Side-chain replacements in a nanobody against a Bacteroidota alpha/beta hydrolase

The target was an alpha/beta hydrolase from Bacteroidota, possibly a single domain of it: MDFKQIDYLKMGNSRQQKAYDVLTAFQVFEKLKPYTPLLAGTIPIEIDLPGSDLDIICECGDHEDFASFLKETFGTMEGFEMKMKMFQGRTSTIANFTLEGIPVEIFGQQYPSAQQHAFRHMLVEHRILQERGVCFKAEVIRLKTEGMKTEPAFAYLLALEGDPYLALLELE

The starting nanobody, numbered sequentially along its chain, was: QVQLQESGGGLVQAGGSLRLSCAASGNNFRIEDAGWYRQAPGKEREFVAGIYEERTDYADSVKGRFTISRDNAKNTVYLQMNSLKPEDTAVYYCAATTDDDDTIYWGQGTQVTVSS

A model of the two together, with the target as the first chain:
Amino acid sequence: MDFKQIDYLKMGNSRQQKAYDVLTAFQVFEKLKPYTPLLAGTIPIEIDLPGSDLDIICECGDHEDFASFLKETFGTMEGFEMKMKMFQGRTSTIANFTLEGIPVEIFGQQYPSAQQHAFRHMLVEHRILQERGVCFKAEVIRLKTEGMKTEPAFAYLLALEGDPYLALLELE
Amino acid sequence: QVQLQESGGGLVQAGGSLRLSCAASGNNFRIEDAGWYRQAPGKEREFVAGIYEERTDYADSVKGRFTISRDNAKNTVYLQMNSLKPEDTAVYYCAATTDDDDTIYWGQGTQVTVSS
Repeated sequence: MDFKQIDYLKMGNSRQQKAYDVLTAFQVFEKLKPYTPLLAGTIPIEIDLPGSDLDIICECGDHEDFASFLKETFGTMEGFEMKMKMFQGRTSTIANFTLEGIPVEIFGQQYPSAQQHAFRHMLVEHRILQERGVCFKAEVIRLKTEGMKTEPAFAYLLALEGDPYLALLELE
Repeated sequence: QVQLQESGGGLVQAGGSLRLSCAASGNNFRIEDAGWYRQAPGKEREFVAGIYEERTDYADSVKGRFTISRDNAKNTVYLQMNSLKPEDTAVYYCAATTDDDDTIYWGQGTQVTVSS
């Protein structure tokens, strides 16, 4: 499966097909093209909960320019909010809004999109789901429904030690 | 008000070393997440190195040459820069957050000049 494109959503489950239609109708990836956008998170790998968002990972240069672009491009969308946060020394620009009832988050850093943790986590999680099968997938969803985050749920079920977010990347 | 102050910049020959310091001051300000950035004339400010707890990260251009570290007792973050190259010439900025909020604080910058 090529997760660097969104075409796989078109023939996916009903939530994935709606995501494809919305992303295409609003030309989200076309508008974000200068920032090498990648779709990450739980919807691409079918471990989403009702209310899960579309997570779009971007590589940006100057954060003030990227923030201005996001505000100009998506600023009139329902619930638009934007903030800057730091993650392990890297400044990140985060925008949140709603498109046709689907929550969207755009996350940008000065770092190649395909190497950002969220995308790498999704790829590792997808591989584990394929290797472990439907019973494991059901346990991941159960733990998440009980309030656990995705990476901690995988780390728990796999008996990984230490920080779940780093431990999962070691299984790449 | 929280203030970050960089020091340790200067002029150095290629192949040399410098150690930058970033000291935080302010009432109850404790550095939680921190990073070093640099900006050369006419270029965008770029990430150099970051640290959160025991986890570190580096830009590819400085891996193996630069080391970020911290001293929590002194509320200070360091950047050890070895094997310096002329392309490392820039104003270096410290950025940090506190354990109290997500606001990103920036220092005023310190000039590093590497002569060939």

All structures and effects on binding were computed from predictions of the interface, and none was measured.

The first variant was R55N/D57E/I104M. In the binder's CDR2, Arg55 lay against target Gln88 and Leu166 and formed a salt bridge with Asp163, while Asp57 paired with target Arg90. Ile104, in CDR3, covered the target strand at Met84, Lys85 and Met86. Swapping in these residues was predicted to leave a much weaker binder, and the starting sequence remained the working design. No reliable binding arrangement emerged. Losing the charge at 55 and altering the reach of the other two side chains could each have contributed.

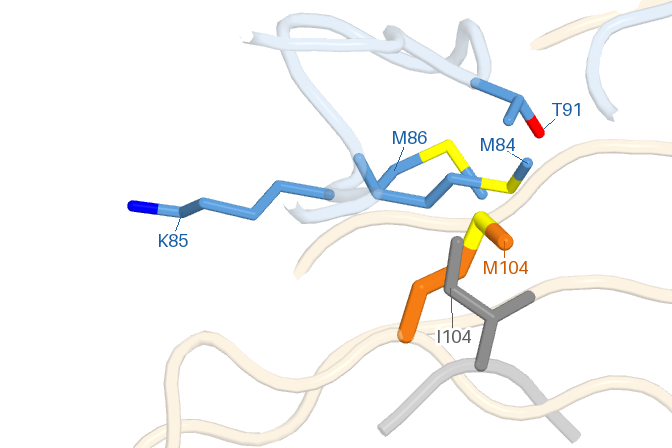
I104M beside target Met84, Lys85, Met86 and Thr91, with the old side chain in gray, the new one in orange and the target's residues in blue. Throughout, dashed lines are the polar contacts of just the one model drawn; the text counts only contacts that most of the models share.

In E53L/D102R, the binder's Glu53 (CDR2) had no consistent target contact, whereas Asp102 (CDR3) formed a salt bridge with target Lys85. Introducing the pair sharply lowered the predicted affinity, and it was set aside. The nanobody could not be placed with confidence. Exchanging an attractive charge pair for two positive charges may have hurt in this setting, but the replacements were not tested separately.

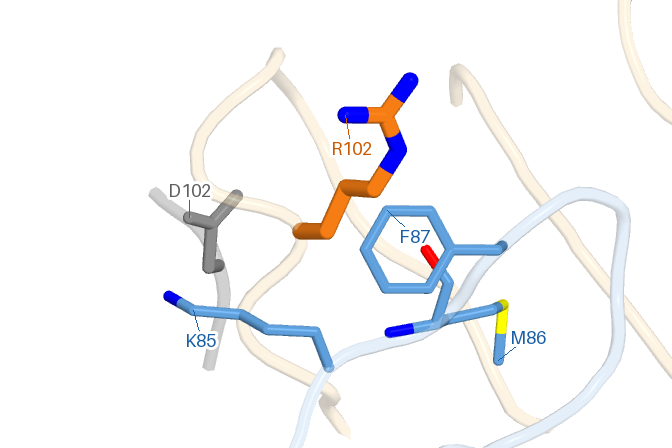
D102R near target Lys85, Met86 and Phe87.

A96W/I104Q changed two CDR3 residues: Ala96, which grazed target Met86, and Ile104, which rested on target Met84 through Met86. With these replacements, the binder was predicted to hold the target less firmly, so neither was kept. Its position was uncertain. Tryptophan may have been too bulky, or the polar glutamine a poor partner for two methionines.

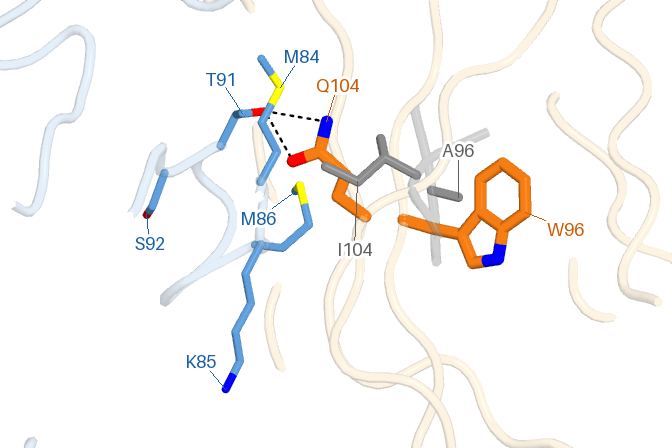
I104Q and A96W beside target Met84, Lys85, Met86, Thr91 and Ser92.

R55Y/T97S/I104A replaced the arginine paired with target Asp163, a CDR3 threonine touching target Met86, and the isoleucine on the same target strand. The binder bearing them was predicted to stick better and became the working design. Tyr55 gave up the salt bridge but still met target Gln88 and Leu166, and Ser97 stayed on Met86. Backbone-to-backbone hydrogen bonds appeared from Ala104 to target Met84 and from Asp102 to target Met86. The binder's Tyr37 and Ala95 gained packing on target Thr91 and Met86, respectively, although Tyr37 and Phe47 lost contacts with target Gly89. Smaller side chains plausibly let CDR3 approach closely enough to pair with the strand, but the gain belonged to the three replacements together.

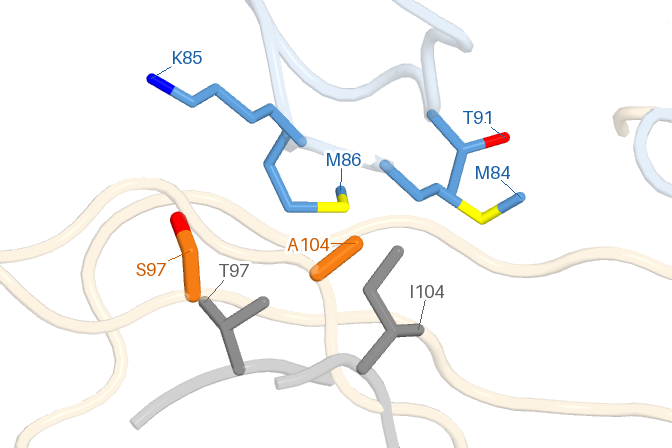
I104A and T97S against target Met84, Lys85, Met86 and Thr91.

Next came A34S/Y55W/T103F. The binder's Ala34 (CDR1) lightly touched target Met86 and Gly89, Tyr55 rested on target Gln88 and Leu166, and Thr103 (CDR3) brushed target Met84 and Lys85. The variant's predicted affinity came out far behind that of the working design, which was retained. No dependable complex was obtained. The two larger aromatic groups may have crowded the interface, though the serine could not be excluded as a cause.

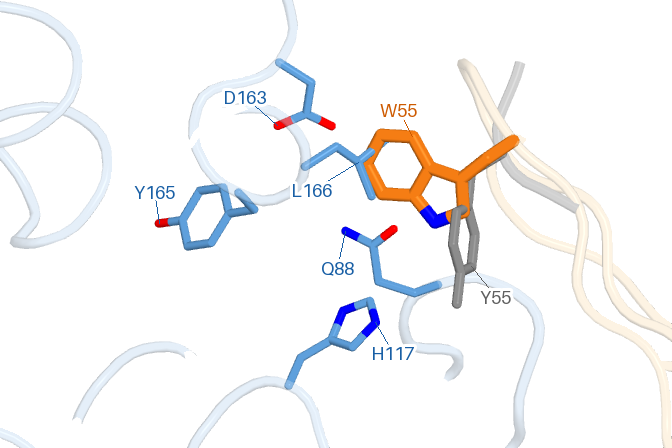
Y55W, laid onto the earlier design's pose, among target Gln88, His117, Asp163, Tyr165 and Leu166.

D102E/A104D altered both CDR3 residues that bonded to the target's backbone, Asp102 at Met86 and Ala104 at Met84; the aspartate also paired with target Lys85. Carrying these replacements, the modelled complex appeared far less stable, and they were dropped. The binder found no convincing position. A carboxylate is costly to withdraw from water, so Asp104 probably suited the methionine-rich surface poorly, and the longer Glu102 may have added to the loss.

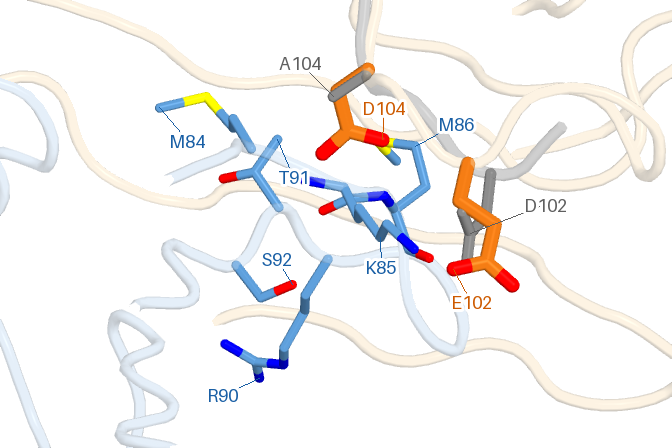
A104D and D102E, laid onto the earlier design's pose, near target Met84, Lys85, Met86, Arg90 and Thr91.

E32Y/D102R replaced a CDR1 glutamate with no steady target contact and the aspartate paired with target Lys85. Swapping these in was predicted to give a stronger binder, which became the working design. Tyr32 only skimmed target Asp163. Arg102 lost the salt bridge but lay along target Lys85 and Phe87, kept the backbone pairing with Met86 and added another hydrogen bond to that residue's backbone. The binder's Asp33 also reached target Phe87, and Tyr52 gained a hydrogen bond to target Asp163 and packing on Leu166. Arginine's long side chain apparently offered useful packing despite the nearby positive charge. Its different fate in E53L/D102R suggested a dependence on the surrounding sequence, such as the trimmed CDR3.

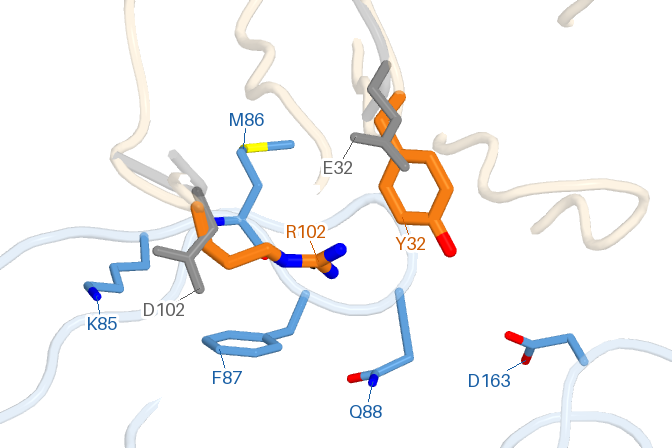
D102R and E32Y with target Lys85, Met86, Phe87, Gln88 and Asp163.

In S97N/R102T, the binder residues replaced were the serine on target Met86 and the arginine spanning target Lys85 and Phe87. Introducing the pair lowered the predicted affinity, so the working design stood. Asn97 still touched target Met86, and Thr102 kept the backbone pairing while hydrogen bonding to target Lys85. However, neither position 102 nor the binder's Asp33 now reached target Phe87. The new polar contact seemingly did not repay that lost packing.

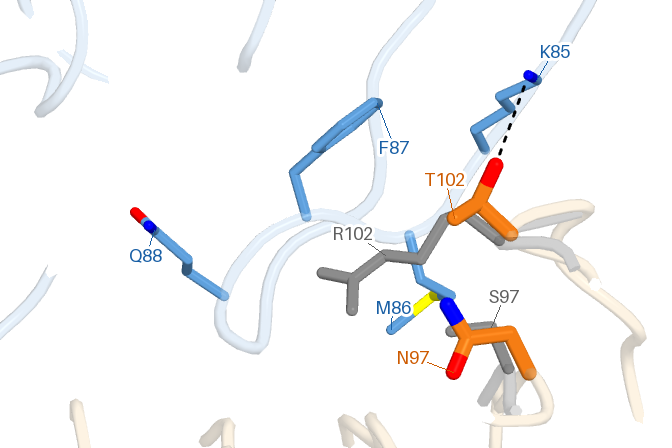
R102T and S97N near target Lys85, Met86, Phe87 and Gln88.

Y52F/E54D/A104V involved both loops. In CDR2, Tyr52 touched target Gln88 and Leu166 and hydrogen bonded to Asp163, while Glu54 grazed Leu166; in CDR3, Ala104 sat on the target's Met84 strand. With these replacements, the binder was predicted to hold the target much less firmly, and they were discarded. Phe52 kept the packing without the hydrogen bond, and Asp54 made no steady contact. Val104 retained its backbone bond and reached target Thr91, but the binder's Ala95 and Trp106 lost their packing on target Met86 and Met84, respectively. The branched valine may have propped its neighbors away, compounding the loss of the tyrosine hydroxyl.

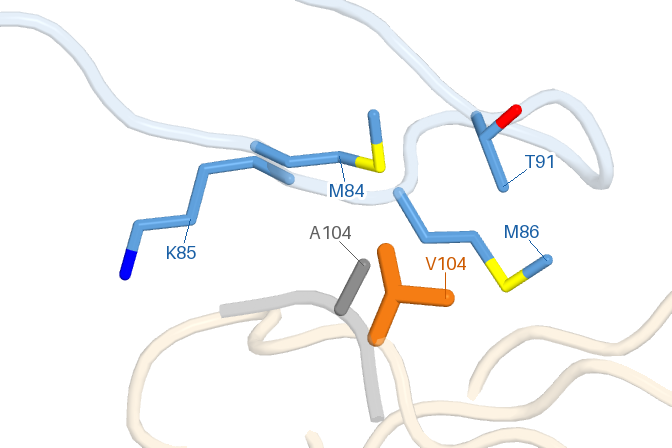
A104V against target Met84, Lys85, Met86 and Thr91.

E54N/D57Y/S97T replaced the binder's glutamate at the edge of target Leu166, its aspartate paired with target Arg90, and its serine on target Met86. The binder bearing them was predicted to stick far worse than the working design and was not pursued. It docked differently, with Tyr57 on target Gln130 and Glu131, Asn54 just reaching target Met11 and Gly12, and Thr97 just reaching target Val134 and Ala138. Removing the salt bridge to Arg90 may have helped unseat the original arrangement.

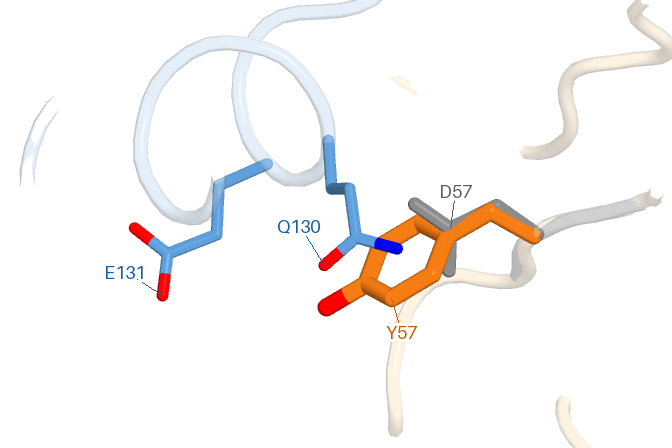
D57Y beside target Gln130 and Glu131, with the old binder laid onto the new pose.

In R30S/E53L, the binder's Arg30 (CDR1) had no regular target contact, and Glu53 by now lay close to the like charge of target Asp163. The variant's predicted affinity came out ahead, making it the working design. Ser30 remained clear of the target, while Leu53 settled against target Asp163 and Leu166. Trading repulsion for nonpolar contact was the likeliest explanation, although an indirect effect of Ser30 was possible. Both halves of the earlier, unfavorable E53L/D102R had now been adopted, showing how much the rest of the sequence could matter.

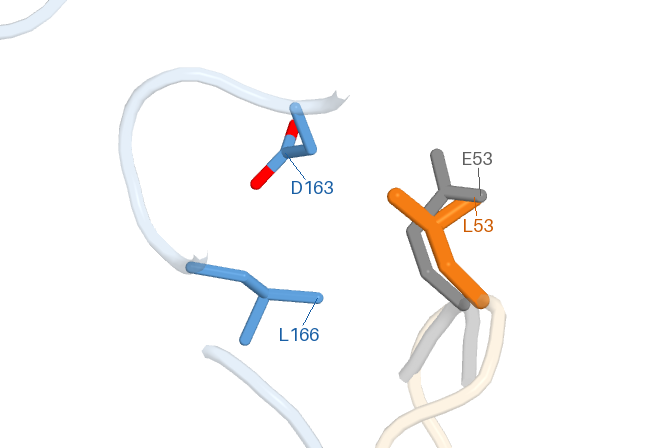
E53L against target Asp163 and Leu166.

G50Y/L53P changed CDR2 at Gly50, which just touched target Gly89, and at Leu53, which lay on target Asp163 and Leu166. Carrying the pair, the modelled complex appeared much less stable, and the working design was kept. No trustworthy placement was found. Tyrosine may have lacked room where two glycines had met, and proline could have distorted the loop as well as removing leucine's contacts.

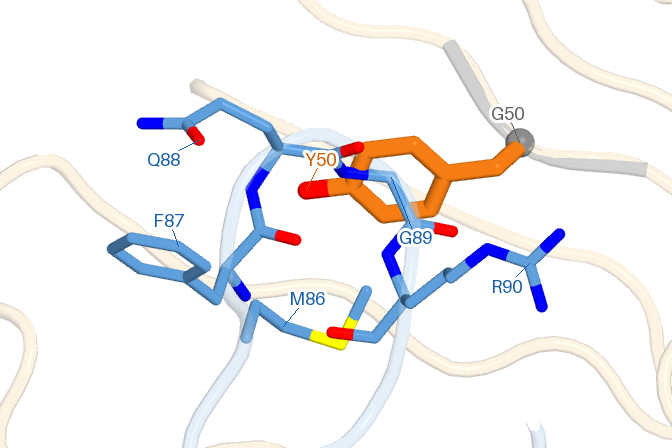
G50Y, laid onto the earlier design's pose, beside the target segment from Met86 to Arg90.

Y55N/T103S replaced the binder's Tyr55, which at this stage packed on target His117 and Leu166 and hydrogen bonded to the histidine, and Thr103, which brushed target Met84 and Lys85. Swapping these in was predicted to leave a weaker binder, so they were not adopted. Ser103 made the same faint contacts, but Asn55 reached only target Leu166. The binder's Asp33 and Tyr52 also lost packing on target Gln88 and Asp163, respectively. Asparagine was probably too short to span the surface covered by tyrosine.

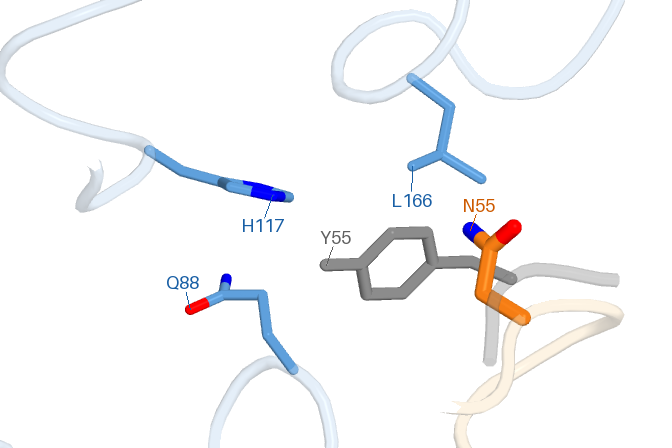
Y55N near target Gln88, His117 and Leu166.

In A34Y/I51P/L53Y, the binder's Ala34 and Ile51 both skimmed target Gly89, the alanine also touching Met86, while Leu53 rested on target Asp163 and Leu166. Introducing these replacements greatly lowered the predicted affinity, and none was retained. The binding arrangement was unresolved. Either tyrosine might have caused crowding, and proline, which lacks a backbone amide hydrogen, might have disturbed the start of CDR2.

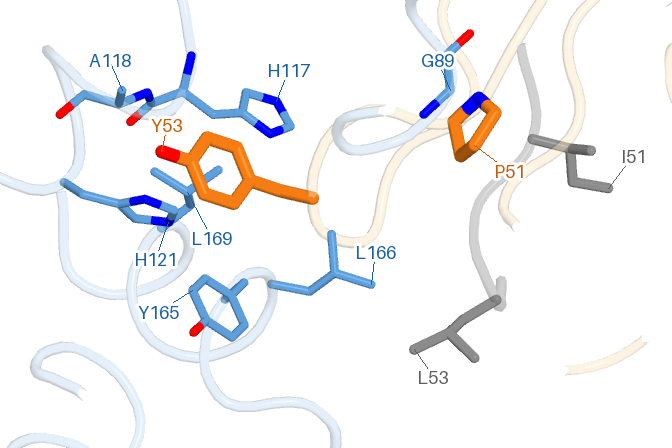
L53Y and I51P, laid onto the earlier design's pose, with target Gly89, His117, His121, Tyr165 and Leu166.

I51S/D57E replaced the CDR2 isoleucine bordering target Gly89 and the aspartate paired with target Arg90. With these changes, the binder was predicted to hold the target less firmly, and the working design stayed. Ser51 still bordered Gly89, while Glu57 kept the salt bridge and added packing and a hydrogen bond with target Tyr111. These contacts did not explain the decline. Losing isoleucine's hydrophobic bulk may instead have loosened the nanobody's own structure.

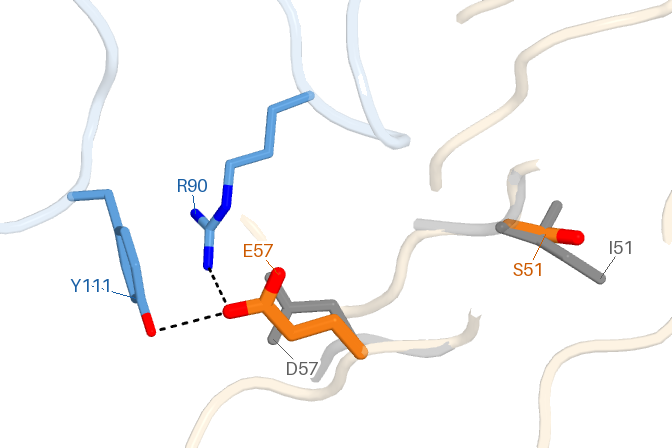
D57E and I51S with target Arg90 and Tyr111.

Y52K/S97T/R102D changed three contacting binder residues: Tyr52 on target Gln88, Asp163 and Leu166, Ser97 on target Met86, and Arg102 on target Lys85 and Phe87. The binder bearing them was predicted to stick much worse than the working design and was rejected. It had no well-defined position. Lysine and aspartate could in principle have paired with target Asp163 and Lys85, but opposite charges apparently could not substitute for the fit of the residues removed.

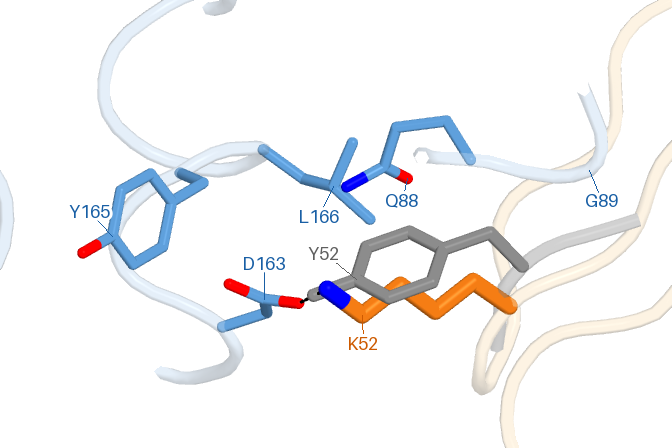
Y52K among target Gln88, Gly89, Asp163, Tyr165 and Leu166.

Y52F/Y55F removed the hydroxyl groups from two CDR2 tyrosines, which hydrogen bonded to target Asp163 and His117, respectively. The variant's predicted affinity came out behind that of the working design, so the tyrosines stayed. Both phenylalanines packed on target Gln88 and Leu166, and Phe55 still touched His117, but both hydrogen bonds and the packing of position 52 on Asp163 were gone. Because the rings remained in contact, the result suggested that at least one hydroxyl mattered.

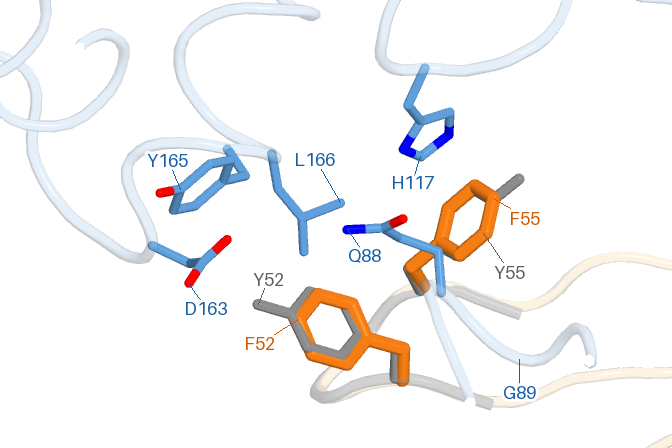
Y52F and Y55F among target Gln88, His117, Asp163, Tyr165 and Leu166.

G50L/D57N replaced the binder's glycine next to target Gly89 and its aspartate paired with target Arg90. Carrying these replacements, the modelled complex appeared far less stable, and they were not kept. Again the binder could not be placed reliably. Leucine may have crowded the target loop, as suspected for tyrosine at this position, while neutral asparagine could not form the salt bridge.

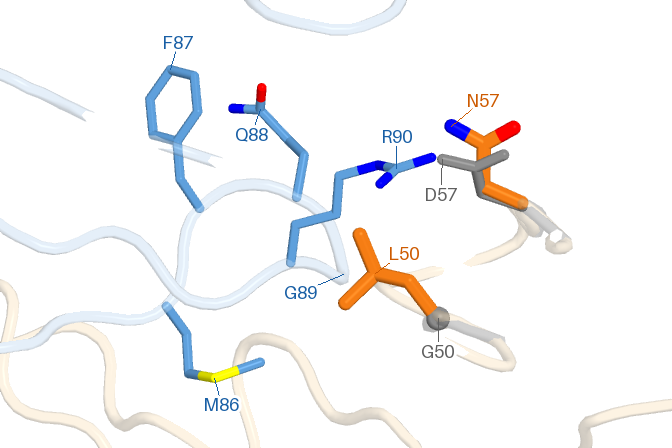
D57N and G50L, laid onto the earlier design's pose, beside the target segment from Met86 to Arg90.

The best design overall carried R30S/E32Y/E53L/R55Y/T97S/D102R/I104A. It had a confidently modelled interface and was predicted to bind far better than the starting nanobody.

Its sequence was: QVQLQESGGGLVQAGGSLRLSCAASGNNFSIYDAGWYRQAPGKEREFVAGIYLEYTDYADSVKGRFTISRDNAKNTVYLQMNSLKPEDTAVYYCAASTDDDRTAYWGQGTQVTVSS

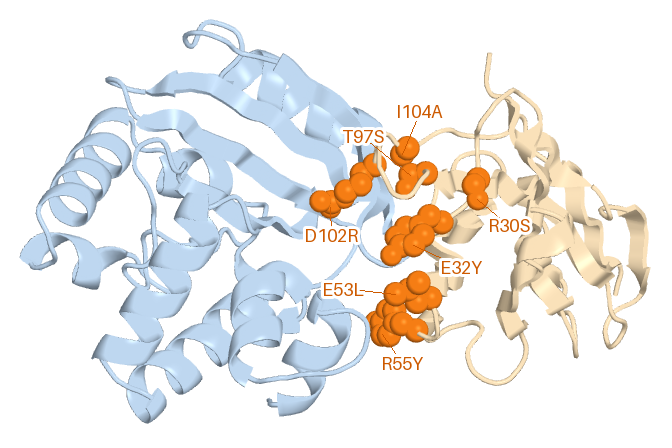
The final complex, with the target in pale blue, the binder in pale orange and the side chains that differ from the start as orange spheres.

Along the target's Met84 to Phe87 strand, the predictions favored a closely fitting CDR3, with small residues at 97 and 104 and backbone hydrogen bonds from 102 and 104. In that setting, arginine at 102 supplied the reach to target Phe87, and the binder's Ala95 and Trp106 added packing on the methionines. Around target His117, Asp163 and Leu166, they favored tyrosines at 52 and 55, which combined packing with hydrogen bonds, and leucine rather than an acid at 53. Aspartate at 57 was the preferred partner for target Arg90. The binder's Asp33 met target Gln88 and Gly89, and its framework residues Tyr37, Glu44, Arg45 and Phe47 contacted target Thr91, Asp62, Gln110 and Arg90; none of these was varied.

The predictions disfavored variants with added bulk at binder positions 34, 50, 96 or 103, larger or polar residues at 104, prolines in CDR2, or a neutral residue at 57. Since every variant combined replacements, these preferences were inferences from groups of changes. Overall, they favored close backbone pairing, nonpolar packing and well-placed hydroxyl groups over simply matching every target charge.